# Fitting an antibody to the helices and loops of an AcrR family regulator

A protein surface that mixes charged side chains, exposed backbone and small nonpolar patches sets a binder competing demands. Burying the nonpolar groups is favorable, but every polar group that loses its water needs a new partner. The site considered here is such a surface, made of helices and loops on an AcrR family DNA-binding transcriptional regulator from Enterobacteriaceae.

The target sequence, which may be one domain of the protein: MAISDTNRLRPPMQRRGHLRVQKILDAAAEIISDISIEKLTIQEVAKRSGTAPGSLYHFFPDIESVKASLKHSFDNKISEMLGAIKNKHVEQDWYSLPAGDLINTIFQPYANFLIENKAYLPLLLRINPDFTQSEFLAFLIYILECRNRNVAKSEIIREANFLHSLAIGTLQQAFQRDNTLPYEFIPKILHALALYLESTEVQLVKSE

The starting antibody Fv: VH: EVTLKESGPALVKPTQTLTLTCTFSGFSANSFGLQVGWIRQPPGKALEWLANILREDKKLYNPSLKNRLTISKDTSKNQVVLTMTNMDPVDTATYYCARAFRGLFAVWGQGTMVTVSS VL: DIQMTQSPSSLSASVGDRVTITCLASEDIRDYLAWYQQKPGKAPKLLIYAARILLSGVPSRFSGSGSGTDYTLTISSLQPEDFATYYCQQGDDTPLTFGGGTKVEIK

A model of the two together, with the target as the first chain:
Amino acid sequence: MAISDTNRLRPPMQRRGHLRVQKILDAAAEIISDISIEKLTIQEVAKRSGTAPGSLYHFFPDIESVKASLKHSFDNKISEMLGAIKNKHVEQDWYSLPAGDLINTIFQPYANFLIENKAYLPLLLRINPDFTQSEFLAFLIYILECRNRNVAKSEIIREANFLHSLAIGTLQQAFQRDNTLPYEFIPKILHALALYLESTEVQLVKSE
Amino acid sequence: EVTLKESGPALVKPTQTLTLTCTFSGFSANSFGLQVGWIRQPPGKALEWLANILREDKKLYNPSLKNRLTISKDTSKNQVVLTMTNMDPVDTATYYCARAFRGLFAVWGQGTMVTVSS
Amino acid sequence: DIQMTQSPSSLSASVGDRVTITCLASEDIRDYLAWYQQKPGKAPKLLIYAARILLSGVPSRFSGSGSGTDYTLTISSLQPEDFATYYCQQGDDTPLTFGGGTKVEIK
């Protein structure tokens, strides 16, 4: 009985810290999504999270540390998404799937992530504008390698960057215009990517 | 329409160098993942891969013939050229060029018969 | 080098027969396998890639199956126009290698 009460005093304090950090990161994501990354300041995060500035400085010494933690949170979500895709497939699937099925398998979950995490692209573009730290782009490169044996790595990387840029560029513009436009554009983006990939692959096998 | 056509001599003497040209149309030599390959077939025998050339001038050769083969391309003319040195009567075959993709040969030229004899 | 062993080397069959051609690879080729049809005096024509995917315009009586080292081309109901030599080819590793061919003759 007394041990139970003692344990409650310790765990709530640690849990309160974790919940506070999450409130701060959620507020930062909302500021980026609803306003802009240029408006992301300690004062605005404190206000929006309901956290006194002194309390906020206990967790984060500056706004750059908030951005870094938010990016780490997004990276974890991307890793989970990629893990789920990988667990349902074997390497041969990347070679043998029709272009449309491949695009839907890879880009639909990514599009869903981008819709649910609108702060991701503005944050990533600020921190890593060339996408060298993007796990999604690294996975897309791997998939294209499986699909295109004996093709130079530099050629694969350029193609992966093109597909990725076509998708995120179009979707990013949709986010800037209208809250409903991303949902309209996603099927069209996937269709365009599938047609592009199919066109390069089908023309190689057709005589007409 | 995608087409490939082989051109070169029908008769070559032993020890001479064979030069074959593949002229293609209906696709760009600069397309992603594009390869043009050469395959030969001796009369009544199986197909044998010779070489592929890729978009960025990467070249793949059959190791058994590597010292005798050179492949090159001229993207401005839509041409791929195969050179094979020190020809021998056993090299008598129909020579094909083909559009390669993902390790397979999707569209073939009609082939050109090369006879090696004195 | 990956060797491709094709069997039988020839066969005779009647129109309507089910025809089966096998291709054995000397090592796992991970379904990087193509099937070609070659008619006398003509260039080969790609029928199937990735072991089982038919190209557009290839009749549905053709099918591919198998995995690992063992692959099969099946013609479910042989037609007069199917008289040809059939080749398998692996695309997993260089040198790219073909089977010895299977000549299909119509009785």
């Amino acid at each position: 009985m007394a041990i139970s009460d003692t344990n409650r005093l310790r765990p709530p304090m640690q849990r309160r810290g974790h919940l506070r950090v999450q409130k701060i990161l959620d507020a930062a994501a909302e500021i980026i999504s609803d306003i802009s990354i240029e408006k992301l300041t300690i004062q605005e995060v404190a206000k929006r999270s309901g956290t006194a500035p002194g309390s906020l400085y206990h967790f984060f010494p500056d706004i750059e540390s908030v951005k870094a933690s938010l990016k780490h949170s997004f990276d974890n979500k991307i890793s989970e998404m990629l893990g789920a895709i990988k667990n349902k497939h074997v390497e041969q699937d990347w070679y043998s799937l029709p272009a449309g099925d491949l695009i839907n398998t890879i880009f639909q979950p990514y599009a869903n992530f981008l819709i649910e995490n609108k702060a991701y692209l503005p944050l990533l573009l600020r921190i890593n504008p060339d996408f060298t730290q993007s796990e999604f782009l690294a996975f897309l490169i791997y998939i294209l390698e499986c699909r295109n044996r004996n093709v130079a790595k530099s050629e694969i990387i350029r193609e992966a960057n093109f597909l990725h840029s076509l998708a995120i560029g179009t979707l990013q513009q949709a986010f800037q215009r209208d809250n409903t436009l991303p949902y309209e554009f996603i099927p069209k983006i996937l269709h365009a990517l599938a047609l592009y990939l199919e066109s390069t692959e089908v023309q190689l096998v057709k005589s007409e | 329409e995608v087409t490939l056509k082989e051109s070169g001599p029908a008769l070559v003497k032993p020890t001479q160098t064979l030069t074959l040209t593949c002229t293609f149309s209906g696709f760009s030599a600069n397309s992603f993942g594009l390869q043009v390959g050469w395959i030969r077939q001796p009369p009544g025998k199986a197909l044998e891969w010779l070489a592929n050339i890729l978009r960025e001038d990467k070249k793949l050769y059959n190791p058994s013939l590597k010292n005798r083969l050179t492949i090159s391309k001229d993207t401005s003319k839509n041409q791929v050229v195969l050179t094979m040195t020190n020809m021998d009567p056993v090299d008598t075959a129909t020579y094909y060029c083909a559009r390669a993709f993902r390790g397979l040969f999707a569209v073939w030229g009609q082939g050109t018969m090369v006879t090696v004899s004195s | 080098d990956i060797q491709m062993t094709q069997s039988p080397s020839s066969l005779s069959a009647s129109v309507g027969d089910r025809v089966t051609i096998t291709c054995l690879a000397s090592e796992d080729i991970r379904d990087y396998l193509a099937w070609y049809q070659q008619k006398p005096g003509k260039a080969p024509k790609l029928l199937i890639y990735a072991a089982r995917i038919l190209l557009s315009g290839v009749p549905s009586r053709f099918s591919g199956s198998g995995s690992g080292t063992d692959y099969t081309l099946t013609i479910s109901s042989l037609q007069p126009e199917d008289f040809a030599t059939y080749y398998c080819q692996q695309g997993d590793d260089t040198p790219l290698t073909f089977g010895g061919g299977t000549k299909v003759e119509i009785k």

Structures and changes in binding alike are computed predictions, and none has been checked by measurement. Binder residues are marked VH or VL and numbered sequentially along each chain, without a standard antibody scheme. Each design is made from, and compared with, the baseline, meaning the best design up to that point.

## The first and second VL loops and the first VH loop

What does VL Ile53Val do in CDR-L2?

It scores above the starting design and becomes the baseline. The start cannot be placed reliably on the target, whereas this design can, with VL Val53 just grazing target Ser96. Valine keeps isoleucine's branched shape with one carbon fewer, so it may fit more easily, although there is no earlier pose to confirm any crowding.

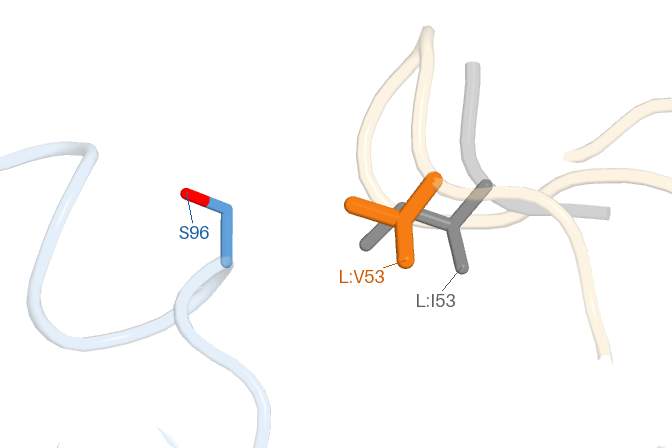
VL Ile53Val beside target Ser96, with the old side chain in gray, the new one in orange and the target in blue. The close-ups each come from a single predicted structure, whose polar contacts are dashed; a bond that most other predictions lack is treated as absent in the text.

How does VL Ala50Tyr fare in the same loop?

The design scores far below the baseline. The methyl group of VL Ala50 rests against target Ser96, and with tyrosine there the complex has no dependable arrangement. A large ring probably cannot fit where the two surfaces approach so closely. Alanine stays.

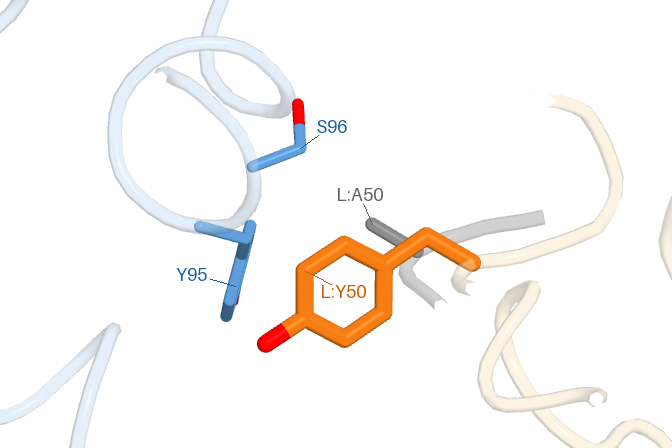
VL Ala50Tyr with target Tyr95 and Ser96.

What follows from VH Phe27Gln in CDR-H1?

This replacement scores far below the baseline and is dropped. VH Phe27 has no lasting contact with the target, yet glutamine leaves the binder's placement uncertain. Direct contacts do not explain this. An aromatic residue here often supports the fold of CDR-H1, so a polar substitute may unsettle the loop.

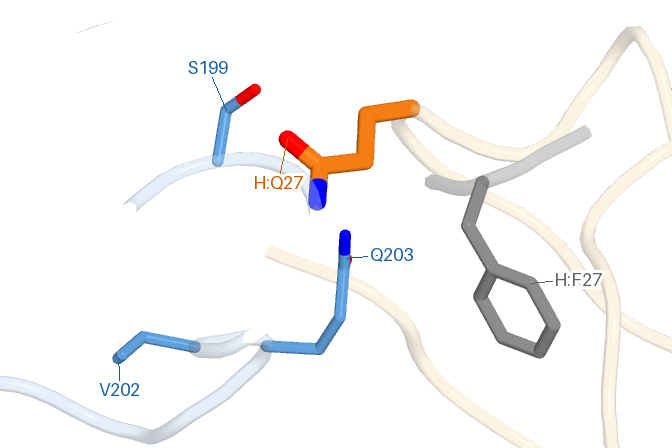
VH Phe27Gln laid onto the earlier design's pose, with target Ser199, Val202 and Gln203.

What happens when VL Arg30Gly in CDR-L1 is combined with VL Ala50Val in CDR-L2?

Together they score below the baseline, and neither is kept. VL Arg30 hydrogen-bonds through its backbone to target Tyr95, with its positive charge near target Arg149, while VL Ala50 lies against target Ser96. The new design cannot be positioned with confidence. Glycine removes a possible repulsion but loosens the backbone, and valine may crowd the spot that tyrosine did not suit. Either could be responsible.

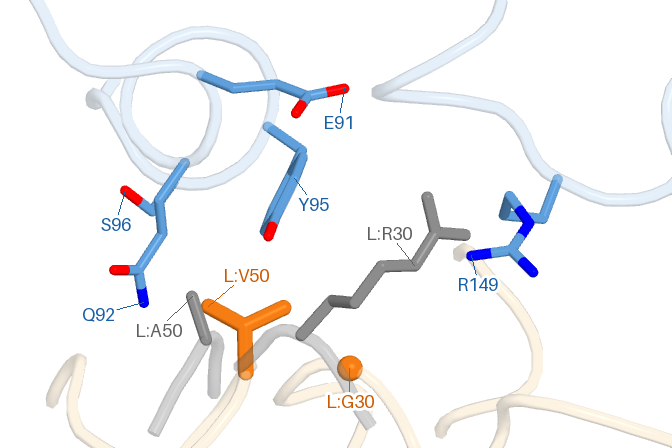
VL Arg30Gly and VL Ala50Val with target Glu91, Gln92, Tyr95, Ser96 and Arg149.

Back in CDR-H1, what is the effect of VH Ser31Thr?

Threonine scores above the baseline and is carried forward. Serine only brushes target Glu155, whereas VH Thr31 settles against target Thr200. Elsewhere, VL Tyr49 gains contact with target Leu204. Threonine retains the hydroxyl and adds a methyl group, which plausibly fills a small gap and helps seat the Fv.

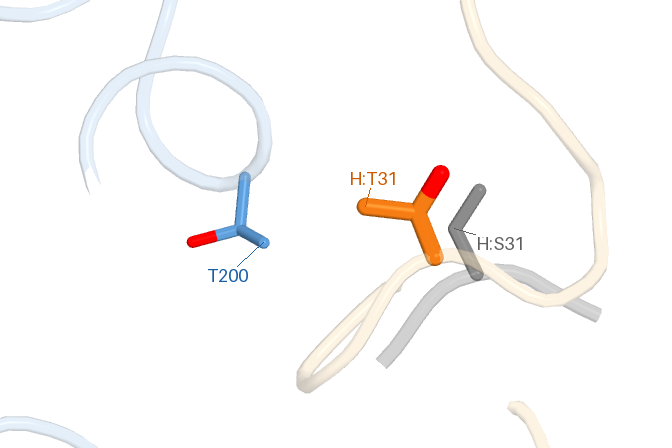
VH Ser31Thr next to target Thr200.

One position along, how does VH Phe32Ser compare?

It scores far below the baseline, so phenylalanine remains. The ring of VH Phe32 nestles among target Asn148, Glu155, Ile156 and Glu159, and with serine no trustworthy pose emerges. Even charged residues such as glutamate have methylene groups that a ring can cover. Serine is probably too small and polar to do that job.

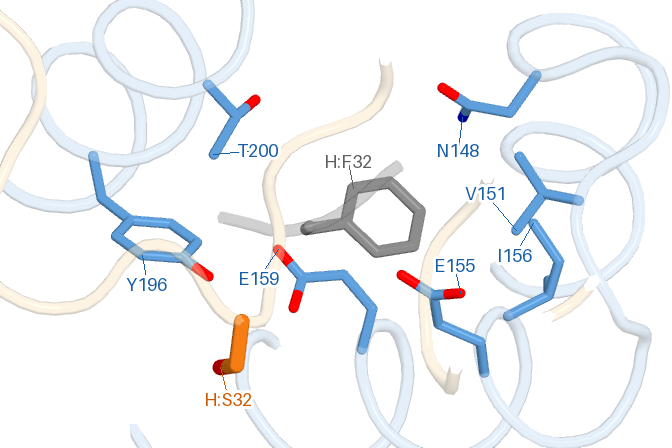
VH Phe32Ser laid onto the earlier design's pose, with target residues including Asn148, Glu155, Ile156 and Glu159.

What comes of VH Leu34Phe, also in CDR-H1?

The design scores about level with the baseline and is not adopted. Leucine makes only glancing contact with target Glu155, and phenylalanine has no consistent target partner. VH Leu54 and VH Lys58 gain contact with target Asn150, the lysine also hydrogen-bonding to its backbone. However, VH Glu56 loses its hydrogen bond to target Ser154, and VL Ala50 leaves target Ser96. These gains and losses may cancel.

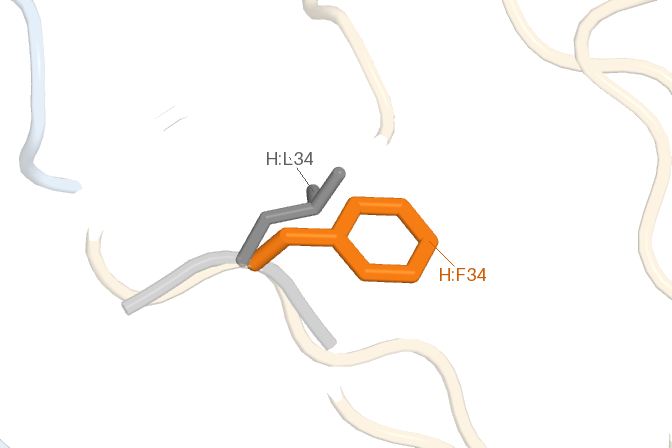
VH Leu34Phe, with no target residue near enough to draw.

## Charged positions in CDR-L2, CDR-H2 and CDR-L3

What does reversing a charge with VL Arg52Glu do in CDR-L2?

The reversal scores below the baseline, and arginine is retained. Neither side chain engages the target steadily. Across the interface, VH Gln35 gains a hydrogen bond to the backbone of target Asn150 and VH Lys58 meets target Ala152, while the bond from VH Glu56 to target Ser154 disappears. These distant shifts offer no clear explanation.

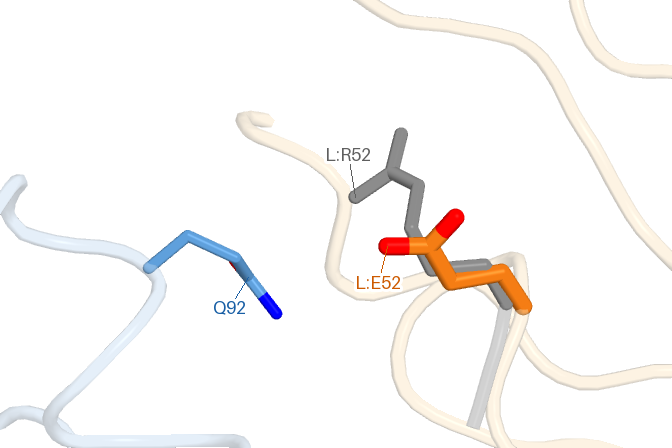
VL Arg52Glu with target Gln92.

How does the site respond to VH Arg55Tyr in CDR-H2?

Tyrosine scores far below the baseline and is set aside. VH Arg55 lies along target Glu155 and forms a salt bridge with it, despite the nearby positive charge of target Arg158. After the replacement, the pose is unresolved. A rigid, neutral ring cannot reproduce the ion pair, which seems to matter more than any relief from repulsion.

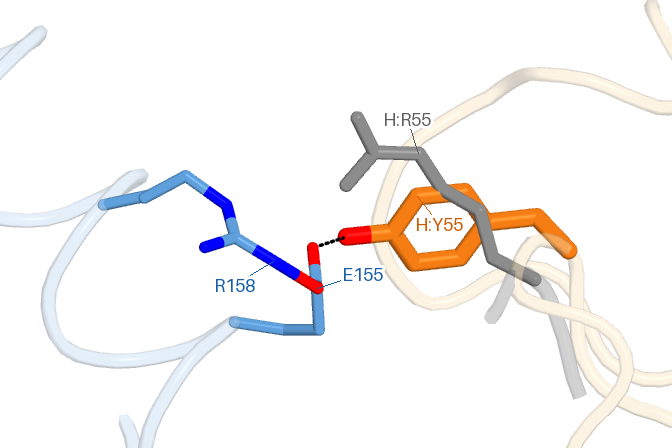
VH Arg55Tyr with target Glu155 and Arg158.

And what of VL Asp92Asn in CDR-L3?

This design scores about the same as the baseline, which keeps aspartate. VL Asp92 holds target Arg149 through both a salt bridge and a hydrogen bond from its own backbone. Asparagine, similar in shape but neutral, preserves only the backbone bond. The charge appears to add little here, perhaps because pairing it barely repays the cost of shedding water.

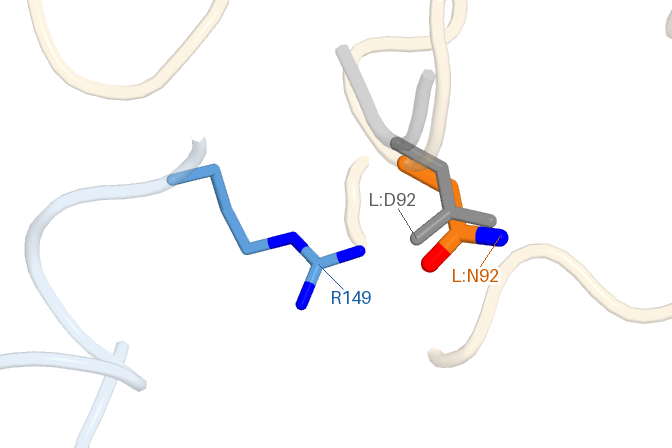
VL Asp92Asn beside target Arg149.

## The first and third VH loops

What happens with VH Gly33Lys in CDR-H1?

The result scores far below the baseline, and glycine stays. The backbone of VH Gly33 hydrogen-bonds to target Glu155, but the lysine design has no reliable placement. Although lysine could in principle pair with that glutamate, a long side chain may block the close approach or disturb a backbone shape that glycine allows.

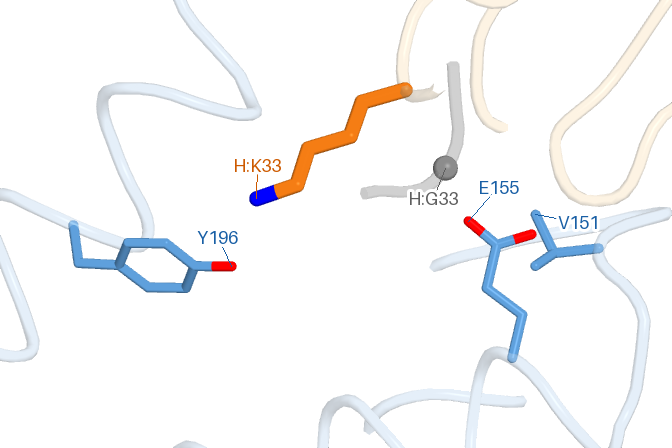
VH Gly33Lys laid onto the earlier design's pose, with target Val151, Glu155 and Tyr196.

Where does VH Phe32Leu stand?

Leucine scores far below the baseline and is not kept. Phenylalanine fits against target Asn148, Glu155, Ile156 and Glu159, while leucine yields no well-defined complex. Being nonpolar is apparently not enough for this patch, which may need the reach and flat face of the ring.

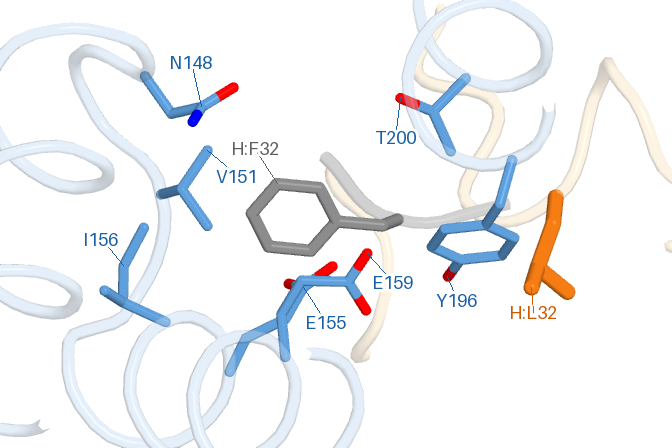
VH Phe32Leu laid onto the earlier design's pose, with target residues including Asn148, Glu155, Ile156 and Glu159.

What does VH Phe32Val give at the same position?

It scores roughly even with the baseline, but in a different pose. VH Val32 leaves the phenylalanine's patch to lie against target Ala194, Leu195 and Glu198, and its backbone hydrogen-bonds with the backbone of target Ala99 and Gly100. The tie therefore reflects another predicted way of binding and does not show that valine can fill the ring's place. Phenylalanine is retained.

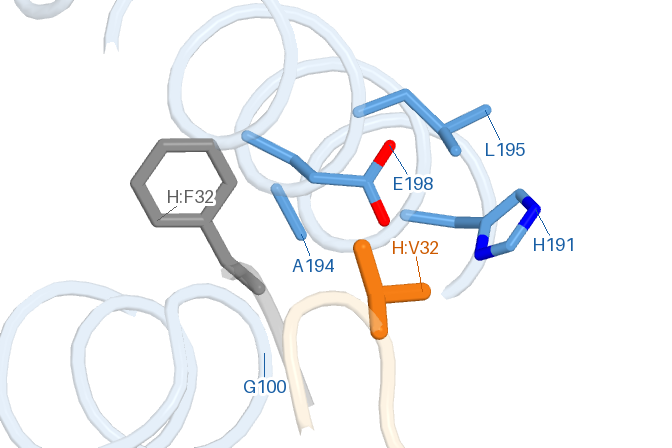
VH Phe32Val with the old binder laid onto the new pose, showing target Gly100, His191, Ala194, Leu195 and Glu198.

In CDR-H3, what is the effect of VH Phe101Gln?

The design scores above the baseline and takes its place. Phenylalanine leans on target Glu201 and Leu204. Glutamine still contacts Glu201 and adds hydrogen bonds to the backbone of target Thr200 and Val202, suggesting that an amide suits this loop's exposed peptide groups. VH Arg102 also gains contact with target Glu201, and VH Lys58 bonds to the backbone of target Asn150, while VH Glu56 lets go of target Ser154.

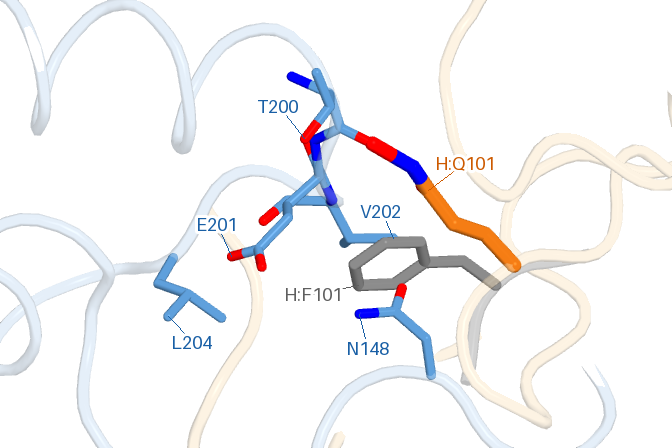
VH Phe101Gln with target Asn148, Thr200, Glu201, Val202 and Leu204.

On this baseline, how does VH Phe32Tyr fare?

It scores far below, and the baseline is unchanged. VH Phe32 now touches target Thr200 as well as Asn148, Glu155, Ile156 and Glu159. Adding just a hydroxyl makes the pose uncertain, possibly because that group lacks room or a hydrogen-bond partner. Taken with serine, leucine and valine, this points to a patch closely matched to phenylalanine.

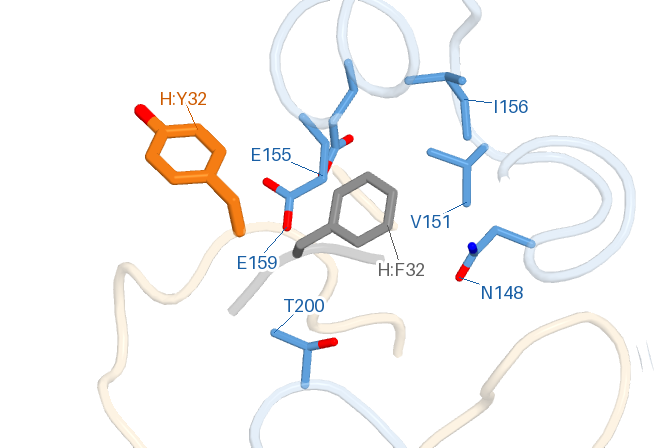
VH Phe32Tyr laid onto the earlier design's pose, with target Asn148, Val151, Glu155, Ile156, Glu159 and Thr200.

## Around the target's Asn150 loop

What results from pairing VH Leu34Phe in CDR-H1 with VL Leu96Phe in CDR-L3?

The pair scores above the baseline, and both replacements are carried forward. Neither leucine has a persistent target contact, and the new rings only skim the surface, VH Phe34 at target Glu155 and VL Phe96 at target Asn150. More changes in CDR-H3, where VH Arg99 takes over from VH Gln101 in bonding to the backbone of target Thr200, and VH Arg99 and VH Val107 close against target Val202. VH Gln101 loses contact with target Glu201, and VH Glu56 no longer sits near the like charge of target Glu155.

The larger rings may act indirectly by adjusting how the loops sit. VH Leu34Phe alone makes little difference on an earlier baseline, and VL Leu96Phe is never tested alone, so neither can take sole credit.

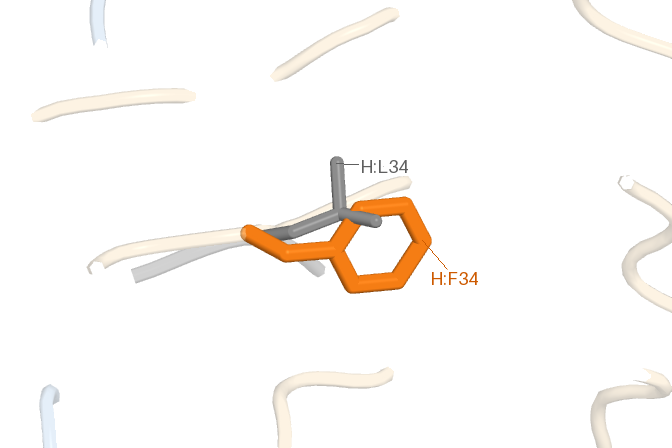
VH Leu34Phe in the paired design, with no target residue near enough to draw.

What does VH Lys58Gln do in CDR-H2?

Glutamine scores below the baseline, so lysine stays. VH Lys58 hydrogen-bonds to the backbone of target Asn150. Glutamine keeps that bond, adds another to the backbone of target Ala152 and rests against target Val151 and Ala152. VH Gln101 also regains target Glu201.

However, the hydrogen bonds from VH Gly33 to target Glu155 and from VH Arg99 to target Thr200 are lost, VH Val107 parts from target Val202, and VH Glu56 again approaches target Glu155. The local gains seem to come at a greater cost to the rest of the interface.

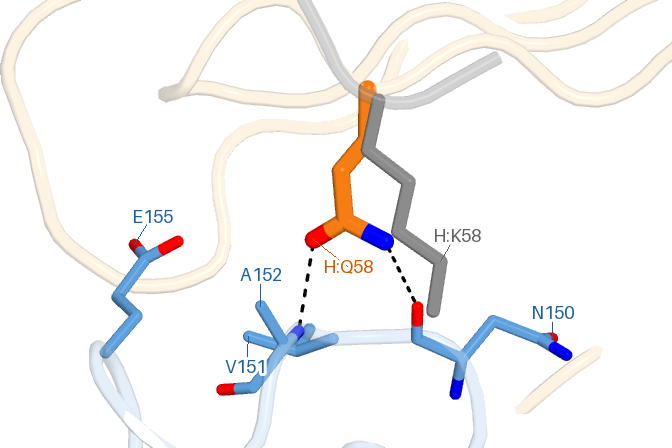
VH Lys58Gln with target Asn150, Val151, Ala152 and Glu155.

## The whole interface

The best design of the series carries VH Ser31Thr, VH Leu34Phe, VH Phe101Gln, VL Ile53Val and VL Leu96Phe. It scores far above the start, and its interface is predicted with confidence.

Its sequence: VH: EVTLKESGPALVKPTQTLTLTCTFSGFSANTFGFQVGWIRQPPGKALEWLANILREDKKLYNPSLKNRLTISKDTSKNQVVLTMTNMDPVDTATYYCARAQRGLFAVWGQGTMVTVSS VL: DIQMTQSPSSLSASVGDRVTITCLASEDIRDYLAWYQQKPGKAPKLLIYAARVLLSGVPSRFSGSGSGTDYTLTISSLQPEDFATYYCQQGDDTPFTFGGGTKVEIK

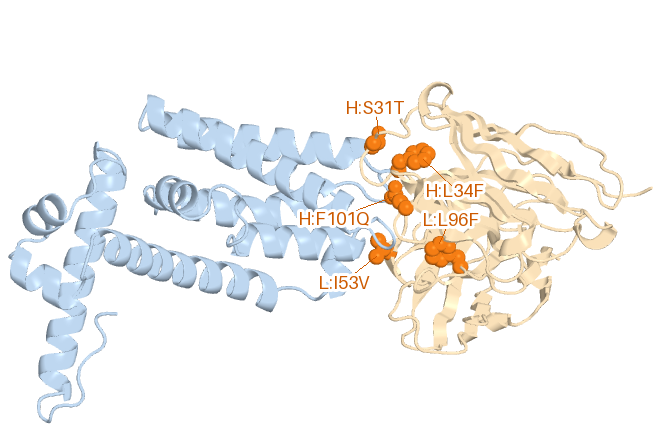
The final complex, with the target in pale blue, the binder in pale orange and the side chains that differ from the start as orange spheres.

At the target helix bearing Glu155, the predictions favor a close steric fit supported by complementary charge. That means threonine at VH 31 against target Thr200, phenylalanine at VH 32, and glycine at VH 33 with its backbone bonded to target Glu155. Beside them, VH Arg55 pairs with target Glu155 and VH Glu56 with target Arg158.

Along the target's loops, they favor polar side chains that reach backbone: VH Lys58 to target Asn150, VH Arg99 to target Thr200 and VH Gln101 to target Val202. Nonpolar VH Ala106 and Val107 help cover target Val202, while VH Arg102 links target Tyr95 and Glu201. VL Tyr32 meets target Tyr95 and Arg149, and VL Tyr49 spans target Tyr95, Ser96, Leu204 and Val205. Compact residues are preferred at VL 50 and 53, whereas VL 92 accepts aspartate or asparagine.

The predictions disfavor bulk at VL 50 or VH 33, exchanging VH Phe32 even for close relatives, and trading away the positive side chains at VH 55 and 58. They also favor keeping VH Phe27 and VL Arg52, and having phenylalanines at VH 34 and VL 96 together, even though these residues touch the target little or not at all.